The target is the divalent-cation tolerance protein CutA from Hyphomicrobiales.

Target sequence: MQQNDKPVFIYSTFPSKESAEGAGGRLVDQGLAACVNILPGMTSIYIWEGKRHQDSEVVMIVKTTAGLADRVIAEARRMHPYDNPALVVLPLAGGSAPFLDWIRQQTREPQTP

Starting antibody Fv, numbered sequentially along each chain: VH: QVQLVQSGSELKKPGASVKVSCKASGYTFTSHKMNWVRQAPGQGLEWMGWIDTVTGLPTYAQGFTGRFVFSLDTSVSTAYLQISSLKAEDTAVYYCARRTGMIGPGDLGRGGMGVWGQGTTVTVSS VL: DIQMTQSPSTLSASVGDRVTITCRASQSVSKGLAWYQQKPGKAPKLLIYKASTLQSGVPSRFSGSGSGTEFTLTISSLQPDDFATYYCQQYLNVPLTFGQGTKLEIK

In silico complex, binder last:
């Protein structure tokens, strides 16, 4: 299996289901993602300026290839409601061969406009 | 300390072009997207879109996908708004704006627009 | 697109009055809402973000409340410096959208 062709997931978080659907839908339409999963009901807890904060968010998981990961991140960044969103590549230790093959088949670099 | 300084007001004829600059200082330019906001005379605020300062890729609101182009020069921490084929209806004040600092986990710019340029008036008349 | 509707469009009040401006979203924006003050010839100034969090340097007479689709900005005792136009804005979803504004005038 070639390094550029290796399936990866990309983990991201969004402030709303609608914003994740907008970004995820475009990634799929462009062939940058085989699919995206959007998981509502996520709670973020963190400290900012000495204060504890708690937000409701959604998780988006993008199924793509290592060779497309930078393009996915760049496209997701421009569409994302946050200025510096979480966009983290998750390598896969393995998986079901037919599913991994399907990820490769469904993804390609988008046509230059 | 954090500051956005815009280029001066412009008087233009229909059909001309204009390029408004927005120079950032006092922060890391690539830490925040740069927003553009339009305000026509006597009207409210209208979000035109933003440019991702890391990638240089813009996002435009509906209505701004044609004659409006956002760009950057990161070497001088400057964002640009170019408007081509100017029309009388483009007469407005144009603001650049940056969102406030981090409000979420490692995420900068989740809040409202806390830093604004002074505005650039573009007047289009024959 | 999420439409933001403010009411009233214009409000006349006297120094010392308690004033309330409302903002309604066409769909839930959770707490992703900001309030701005703008004076003639000046850039907008952020007052409140996350629906109720006061921006640094903003007087405590300003407060915000609400979540989801209904939000309010309250000025507990109006000062001369508070006569301005006020805008709400949602920033939860792209495109970012402003309310049409509420002009607060001296009575």
């Amino acid at each position: 299996m070639q390094q550029n062709d290796k399936p990866v997931f990309i983990y991201s978080t969004f402030p709303s289901k609608e914003s994740a659907e907008g970004a995820g839908g475009r990634l799929v339409d462009q062939g940058l993602a085989a699919c995206v999963n959007i998981l509502p009901g996520m709670t973020s807890i963190y400290i900012w300026e000495g204060k504890r904060h708690q937000d409701s968010e959604v998780v988006m998981i993008v199924k793509t290839t290592a060779g497309l990961a930078d393009r996915v991140i760049a496209e997701a960044r421009r569409m994302h409601p946050y200025d510096n969103p979480a966009l983290v590549v998750l390598p896969l230790a393995g998986g079901s061969a037919p599913f991994l093959d399907w990820i490769r088949q469904q993804t390609r670099e988008p046509q230059t406009p | 300390q954090v500051q956005l300084v815009q280029s001066g007001s412009e008087l233009k004829k229909p059909g001309a072009s204009v390029k408004v600059s927005c120079k950032a200082s006092g922060y890391t330019f690539t830490s925040h997207k740069m927003n553009w906001v339009r305000q026509a005379p006597g009207q409210g605020l209208e979000w035109m879109g933003w440019i991702d300062t890391v990638t240089g890729l813009p996002t435009y609101a509906q209505g701004f996908t044609g004659r409006f182009v956002f760009s950057l020069d990161t070497s001088v921490s400057t964002a640009y708004l170019q408007i081509s084929s100017l029309k009388a209806e483009d007469t407005a004040v144009y603001y650049c704006a940056r969102r406030t600092g981090m409000i979420g986990p490692g995420d900068l710019g989740r809040g409202g627009m806390g830093v604004w340029g002074q505005g650039t008036t573009v007047t289009v008349s024959s | 697109d999420i439409q933001m509707t403010q009411s009233p469009s214009t409000l006349s009040a006297s120094v010392g009055d308690r004033v309330t401006i409302t903002c309604r979203a066409s769909q839930s924006v959770s707490k992703g809402l900001a309030w701005y003050q703008q004076k003639p010839g000046k850039a907008p100034k952020l007052l409140i973000y996350k629906a109720s969090t006061l921006q640094s340097g903003v007087p405590s007479r300003f407060s915000g409340s609400g979540s989801g689709t209904e939000f309010t900005l309250t000025i507990s005792s109006l000062q001369p410096d508070d006569f301005a136009t006020y805008y709400c804005q949602q920033y939860l979803n792209v495109p970012l959208t402003f309310g049409q504004g509420t002009k607060l005038e001296i009575k």

All structures and binding outcomes here are computed predictions, and none has been checked by experiment.

## Mutant 1: heavy-chain G104I

Heavy-chain G104I is expected to leave the complex about as strong as that of the starting design, which remains the current lead. The CDR-H3 glycine only grazes target Y46, whereas isoleucine packs against it. Meanwhile, heavy-chain H32 goes from hydrogen bonding with target D83 to packing on it. The larger side chain fits, but brings no clear benefit.

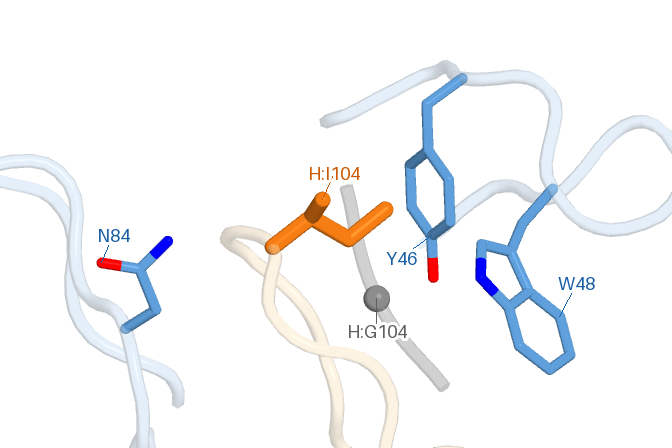
Heavy-chain G104I near target Y46, W48 and N84, with the old binder laid onto the new pose: old side chain gray, new one orange, target residues blue. The close-ups each come from a single predicted structure, whose polar contacts are dashed; the text follows the consensus of the predictions, so the two can differ.

## Mutant 2: heavy-chain D52S and R99Y

The form carrying heavy-chain D52S and R99Y is predicted to grip the target far less tightly, and is dropped. In the current lead, D52 in CDR-H2 forms a salt bridge with target R77, while R99 in CDR-H3 pairs with target D83 and hydrogen-bonds to the backbone of P81. The mutant cannot be placed reliably on the target. Removing these complementary charges is a plausible cause, though the changes cannot be judged separately.

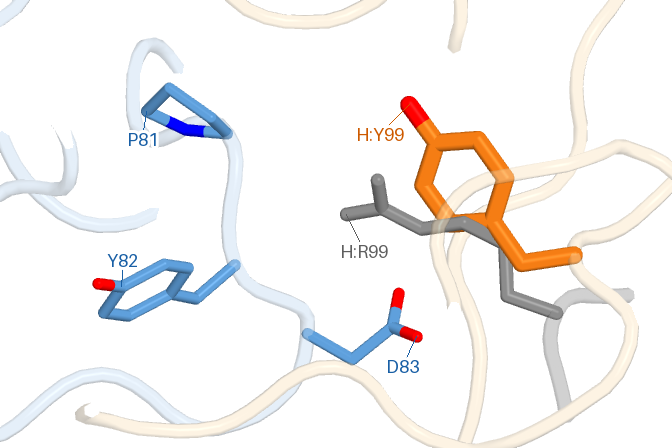
Heavy-chain R99Y with target P81, Y82 and D83.

## Mutant 3: heavy-chain K33R

Heavy-chain K33R makes the antibody bind worse in the model, so lysine stays. This CDR-H1 lysine hydrogen-bonds to the backbone of target R77, H80 and Y82. Arginine keeps those bonds and adds one from its own backbone to target D83, but brings its positive charge close to R77. Heavy-chain W50 loses its hold on target R78 and H80, and heavy-chain H32 its hydrogen bond to D83. Repulsion and the bulkier guanidinium group probably disturb a site that suits lysine's compact tip.

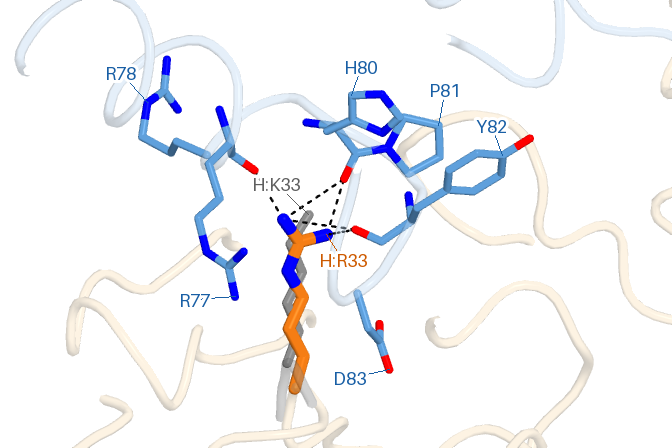
Heavy-chain K33R with target R77, R78, H80, P81, Y82 and D83.

## Mutant 4: light-chain L92Y

With light-chain L92Y, the antibody is predicted to bind about as strongly, and the current lead stands. Leucine in CDR-L3 packs on target P15 and S16, tyrosine on S16 alone. Contacts also shift in CDR-H3, where heavy-chain I103 gains packing on target N84 and heavy-chain R110 loses its salt bridges to target D55 and E57. The gains and losses may cancel.

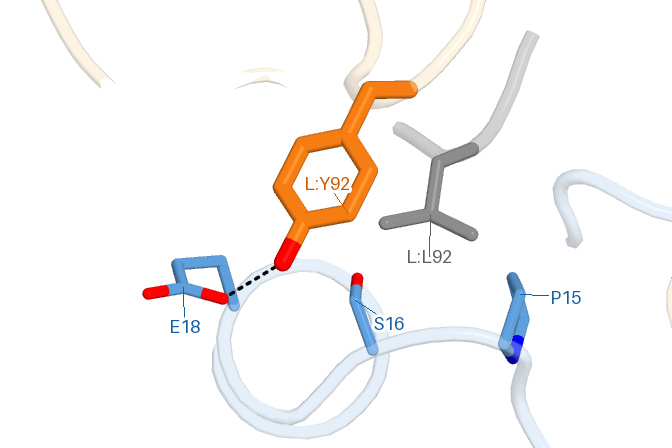
Light-chain L92Y with target P15, S16 and E18.

## Mutant 5: heavy-chain G106S

Heavy-chain G106S is expected to strengthen the complex, and this mutant becomes the current lead. The glycine's backbone hydrogen bond to target N84 gives way to serine packing on target Y82, and heavy-chain H32 packs on target D83 instead of hydrogen bonding to it. These exchanges do not clearly explain the gain. One possibility is that replacing a flexible glycine steadies CDR-H3.

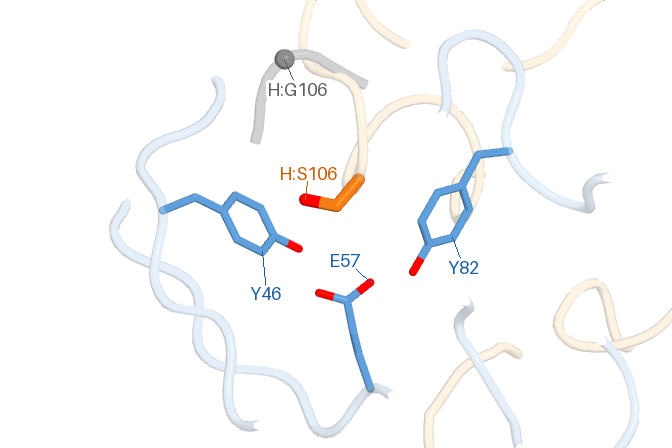
Heavy-chain G106S near target Y46, E57 and Y82, with the old binder laid onto the new pose.

## Mutant 6: heavy-chain R99E and light-chain N93F

The form with heavy-chain R99E and light-chain N93F has a far weaker predicted grip, and neither change is kept. In the current lead, heavy-chain R99 hydrogen-bonds to the backbone of target P81, and light-chain N93 to target S16 and the backbone of S19. No dependable pose emerges for the mutant. Glutamate cannot donate a hydrogen bond to a carbonyl and would put negative charge near target D83, while phenylalanine lacks asparagine's polar groups. Either change, or both, could be responsible.

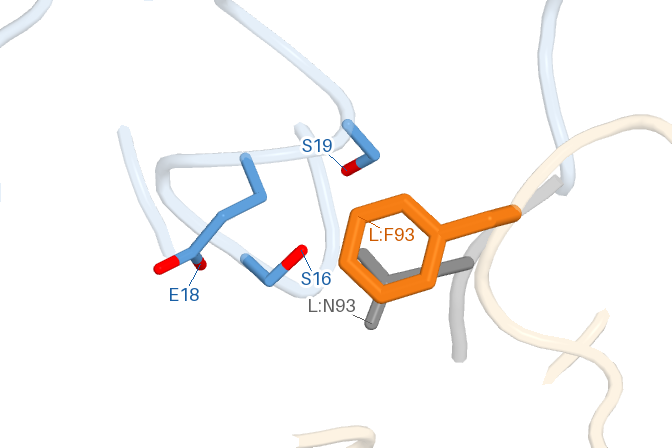
Light-chain N93F with target S16, E18 and S19.

## Mutant 7: heavy-chain R99K and light-chain V94I

Heavy-chain R99K with light-chain V94I makes the antibody bind better in the model, and both enter the current lead. Lysine preserves the positive charge and the hydrogen bond to the backbone of target P81, which tyrosine and glutamate could not both supply. In CDR-L3, valine packs on target P81, while the larger isoleucine packs on target M79, a good hydrophobic partner. Heavy-chain L108 also gains packing on target E57. The improvement belongs to the pair, since neither is tested alone.

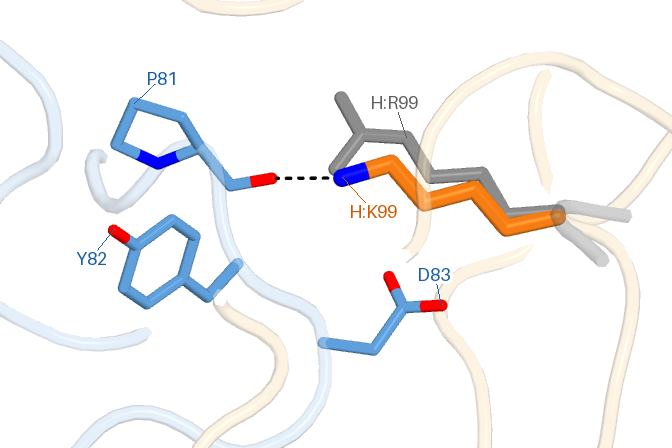
Heavy-chain R99K with target P81, Y82 and D83.

## Mutant 8: heavy-chain T55I and G109Y

With heavy-chain T55I and G109Y, the antibody is predicted to bind less strongly, so both are set aside. Isoleucine extends the threonine's packing on target A74 to R77 and R78. Tyrosine packs on target H53, where glycine only brushed target Y46. However, heavy-chain L57 loses contact with A74 and heavy-chain L108 with Y46. The bigger side chains may be displacing their neighbours, though it is unclear which matters more.

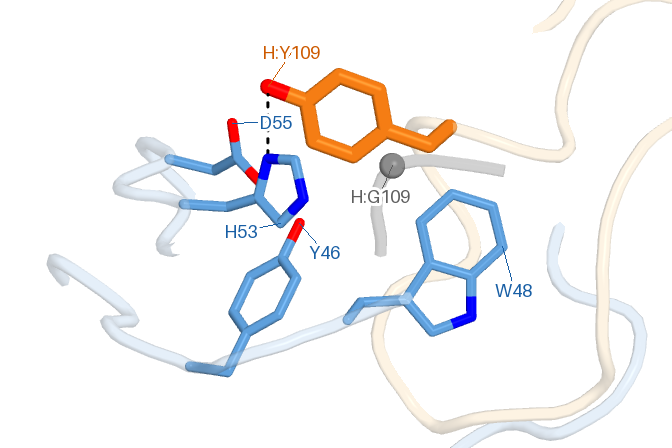
Heavy-chain G109Y with target Y46, W48, H53 and D55.

## Mutant 9: heavy-chain D52W

Heavy-chain D52W is expected to weaken the complex greatly, and aspartate is retained. Tryptophan packs on target A74 and R77 but cannot replace the salt bridge to R77. Heavy-chain V54 and T55 also lose their packing on R77 and A74 respectively, as though crowded out by the ring. Together with the mutant containing D52S, this suggests that the position needs a compact, negatively charged side chain.

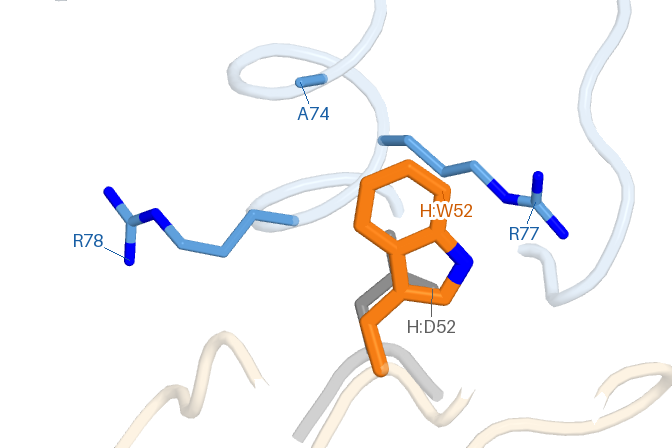
Heavy-chain D52W with target A74, R77 and R78.

## Mutant 10: heavy-chain H32Y and G104S

The form with heavy-chain H32Y and G104S is modelled to grip about as tightly as the current lead, which is kept. Histidine packs on target D83, whereas tyrosine hardly reaches it, and heavy-chain K33 picks up packing there. At position 104, a backbone hydrogen bond to target N84 is exchanged for serine packing on target W48. As with G104I, a side chain here seems tolerated without offering an advantage.

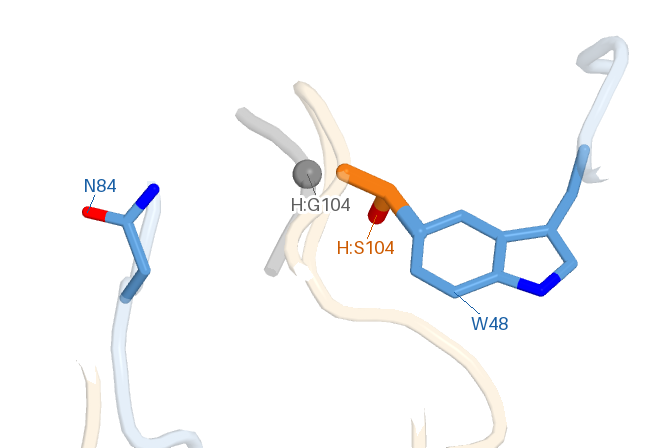
Heavy-chain G104S with target W48 and N84.

## Mutant 11: heavy-chain T59Y

Heavy-chain T59Y improves predicted binding and joins the current lead. The CDR-H2 threonine hydrogen-bonds to the side chain and backbone of target R78, yet tyrosine makes only glancing contact with it, so the local contacts do not explain the result. Elsewhere, heavy-chain K33 gains packing on target D83, and light-chain L92 and N93 gain contacts with target S16 and S19 respectively. Heavy-chain L108 lets go of target Y46, E57 and Y82. The benefit may come from a shift in how the whole Fv sits.

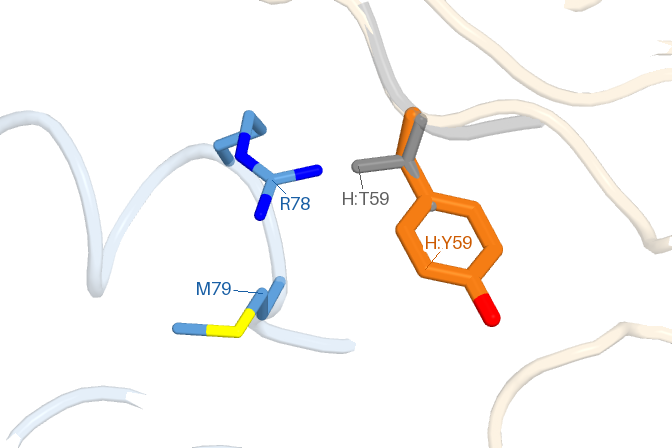
Heavy-chain T59Y with target R78 and M79.

## Mutant 12: heavy-chain L108Y

With heavy-chain L108Y, the antibody is expected to bind about as strongly, and the change is not adopted. Leucine now has no consistent contact with the target. Tyrosine packs on target D55, and heavy-chain M102 gains packing on target E49. Resting against these acidic side chains, without a complementary charge, apparently adds little.

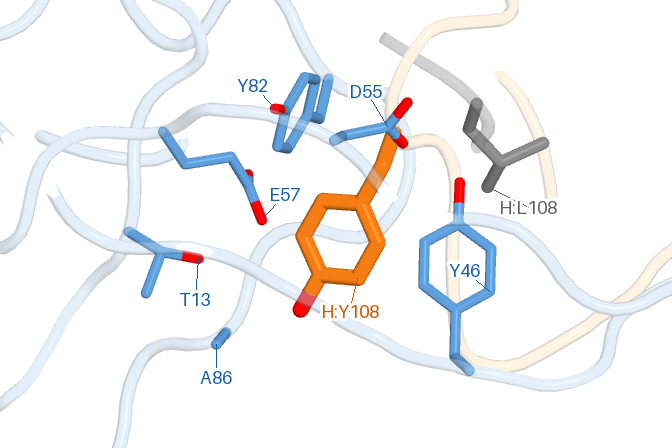
Heavy-chain L108Y near target T13, Y46, D55, E57, Y82 and A86, with the old binder laid onto the new pose.

## Mutant 13: light-chain Y49R

Light-chain Y49R is expected to leave the strength of the complex essentially unchanged, so tyrosine stays. This framework residue hydrogen-bonds to target E49, and arginine converts the contact into a salt bridge. The cost of drawing charged groups out of water may offset the added attraction.

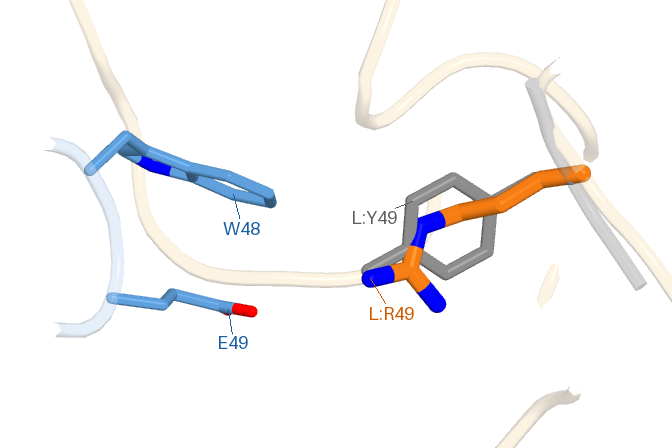
Light-chain Y49R with target W48 and E49.

## Mutant 14: heavy-chain M102N and G109R

The form with heavy-chain M102N and G109R has much the same predicted grip, and is not carried forward. Methionine and asparagine alike only skim target W48 and E49. Where glycine had no lasting contact, arginine hydrogen-bonds to target Y46 and packs on Y46 and W48. Heavy-chain P105 also gains packing on W48, but light-chain K50 loses its hydrogen bond to target H53, which may cancel the gains.

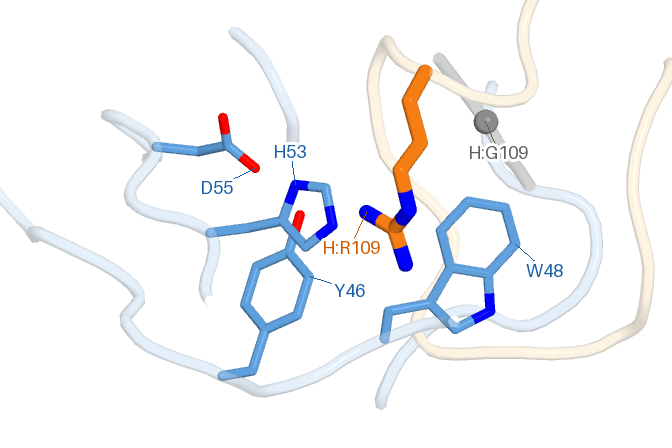
Heavy-chain G109R near target Y46, W48, H53 and D55, with the old binder laid onto the new pose.

## Mutant 15: heavy-chain S106L

Heavy-chain S106L makes no appreciable difference to modelled binding, and serine is kept. In the current lead, serine packs on target Y46, which leucine scarcely meets. Heavy-chain Y59 gains packing on target R78, while light-chain K50 loses its hydrogen bond to target H53. Leucine's similar showing fits the idea that leaving glycine behind matters more here than any particular contact.

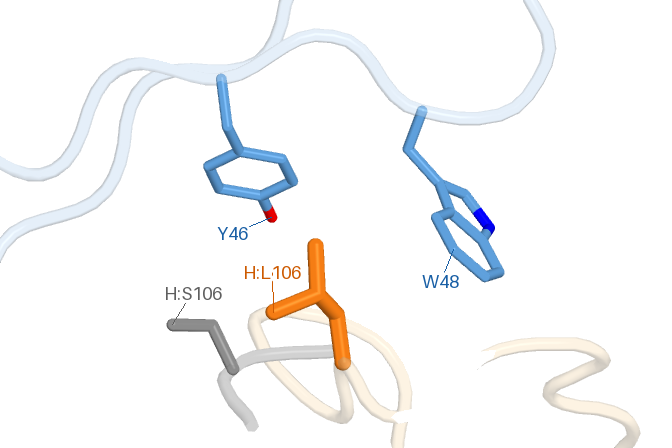
Heavy-chain S106L near target Y46 and W48, with the old binder laid onto the new pose.

## The resulting design

The best design overall is mutant 11, which carries heavy-chain T59Y, R99K and G106S and light-chain V94I. It is predicted to bind far better than the starting antibody, with a confidently modelled interface.

Final sequence: VH: QVQLVQSGSELKKPGASVKVSCKASGYTFTSHKMNWVRQAPGQGLEWMGWIDTVTGLPYYAQGFTGRFVFSLDTSVSTAYLQISSLKAEDTAVYYCARKTGMIGPSDLGRGGMGVWGQGTTVTVSS VL: DIQMTQSPSTLSASVGDRVTITCRASQSVSKGLAWYQQKPGKAPKLLIYKASTLQSGVPSRFSGSGSGTEFTLTISSLQPDDFATYYCQQYLNIPLTFGQGTKLEIK

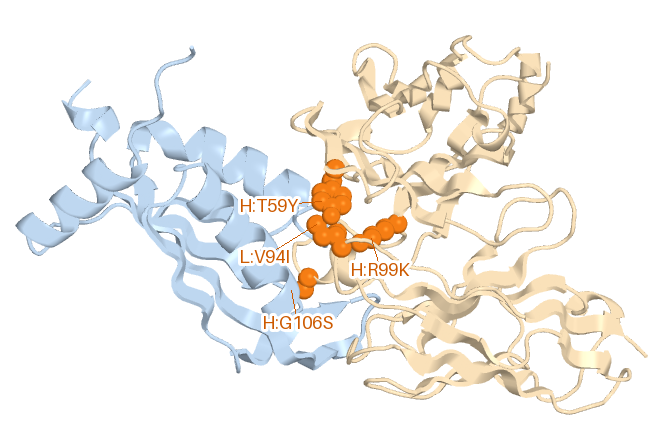
The final complex, with the target pale blue, the binder pale orange and the side chains that differ from the start as orange spheres.

## What the target wants

The predictions favor a binder anchored on the target's helix and loop from A74 to D83. Heavy-chain D52 supplies a compact acid for target R77. Heavy-chain K33 and K99 offer positively charged hydrogen-bond donors to the target backbone, at R77, H80 and Y82 for the former and P81 for the latter. Heavy-chain W50, V54, T55 and L57 pack around this polar centre.

The models also favor tyrosine at heavy-chain 59, a residue other than glycine at heavy-chain 106, and isoleucine at light-chain 94 against target M79, the last tested only with R99K. The light chain contributes further polar contacts: N93 with target S16 and S19, Y49 with E49, and K50 with H53 and D55.

The predictions argue against removing the acid at heavy-chain 52 or using arginine at heavy-chain 33. On evidence from paired changes, they also disfavor losing the positive charge at heavy-chain 99 and adding bulk at heavy-chain 55 and 109 together. Extra contacts from heavy-chain 104, 108 and 109 bring no predicted gain, so the better course appears to be preserving the charge pattern and close fit around target R77 to D83.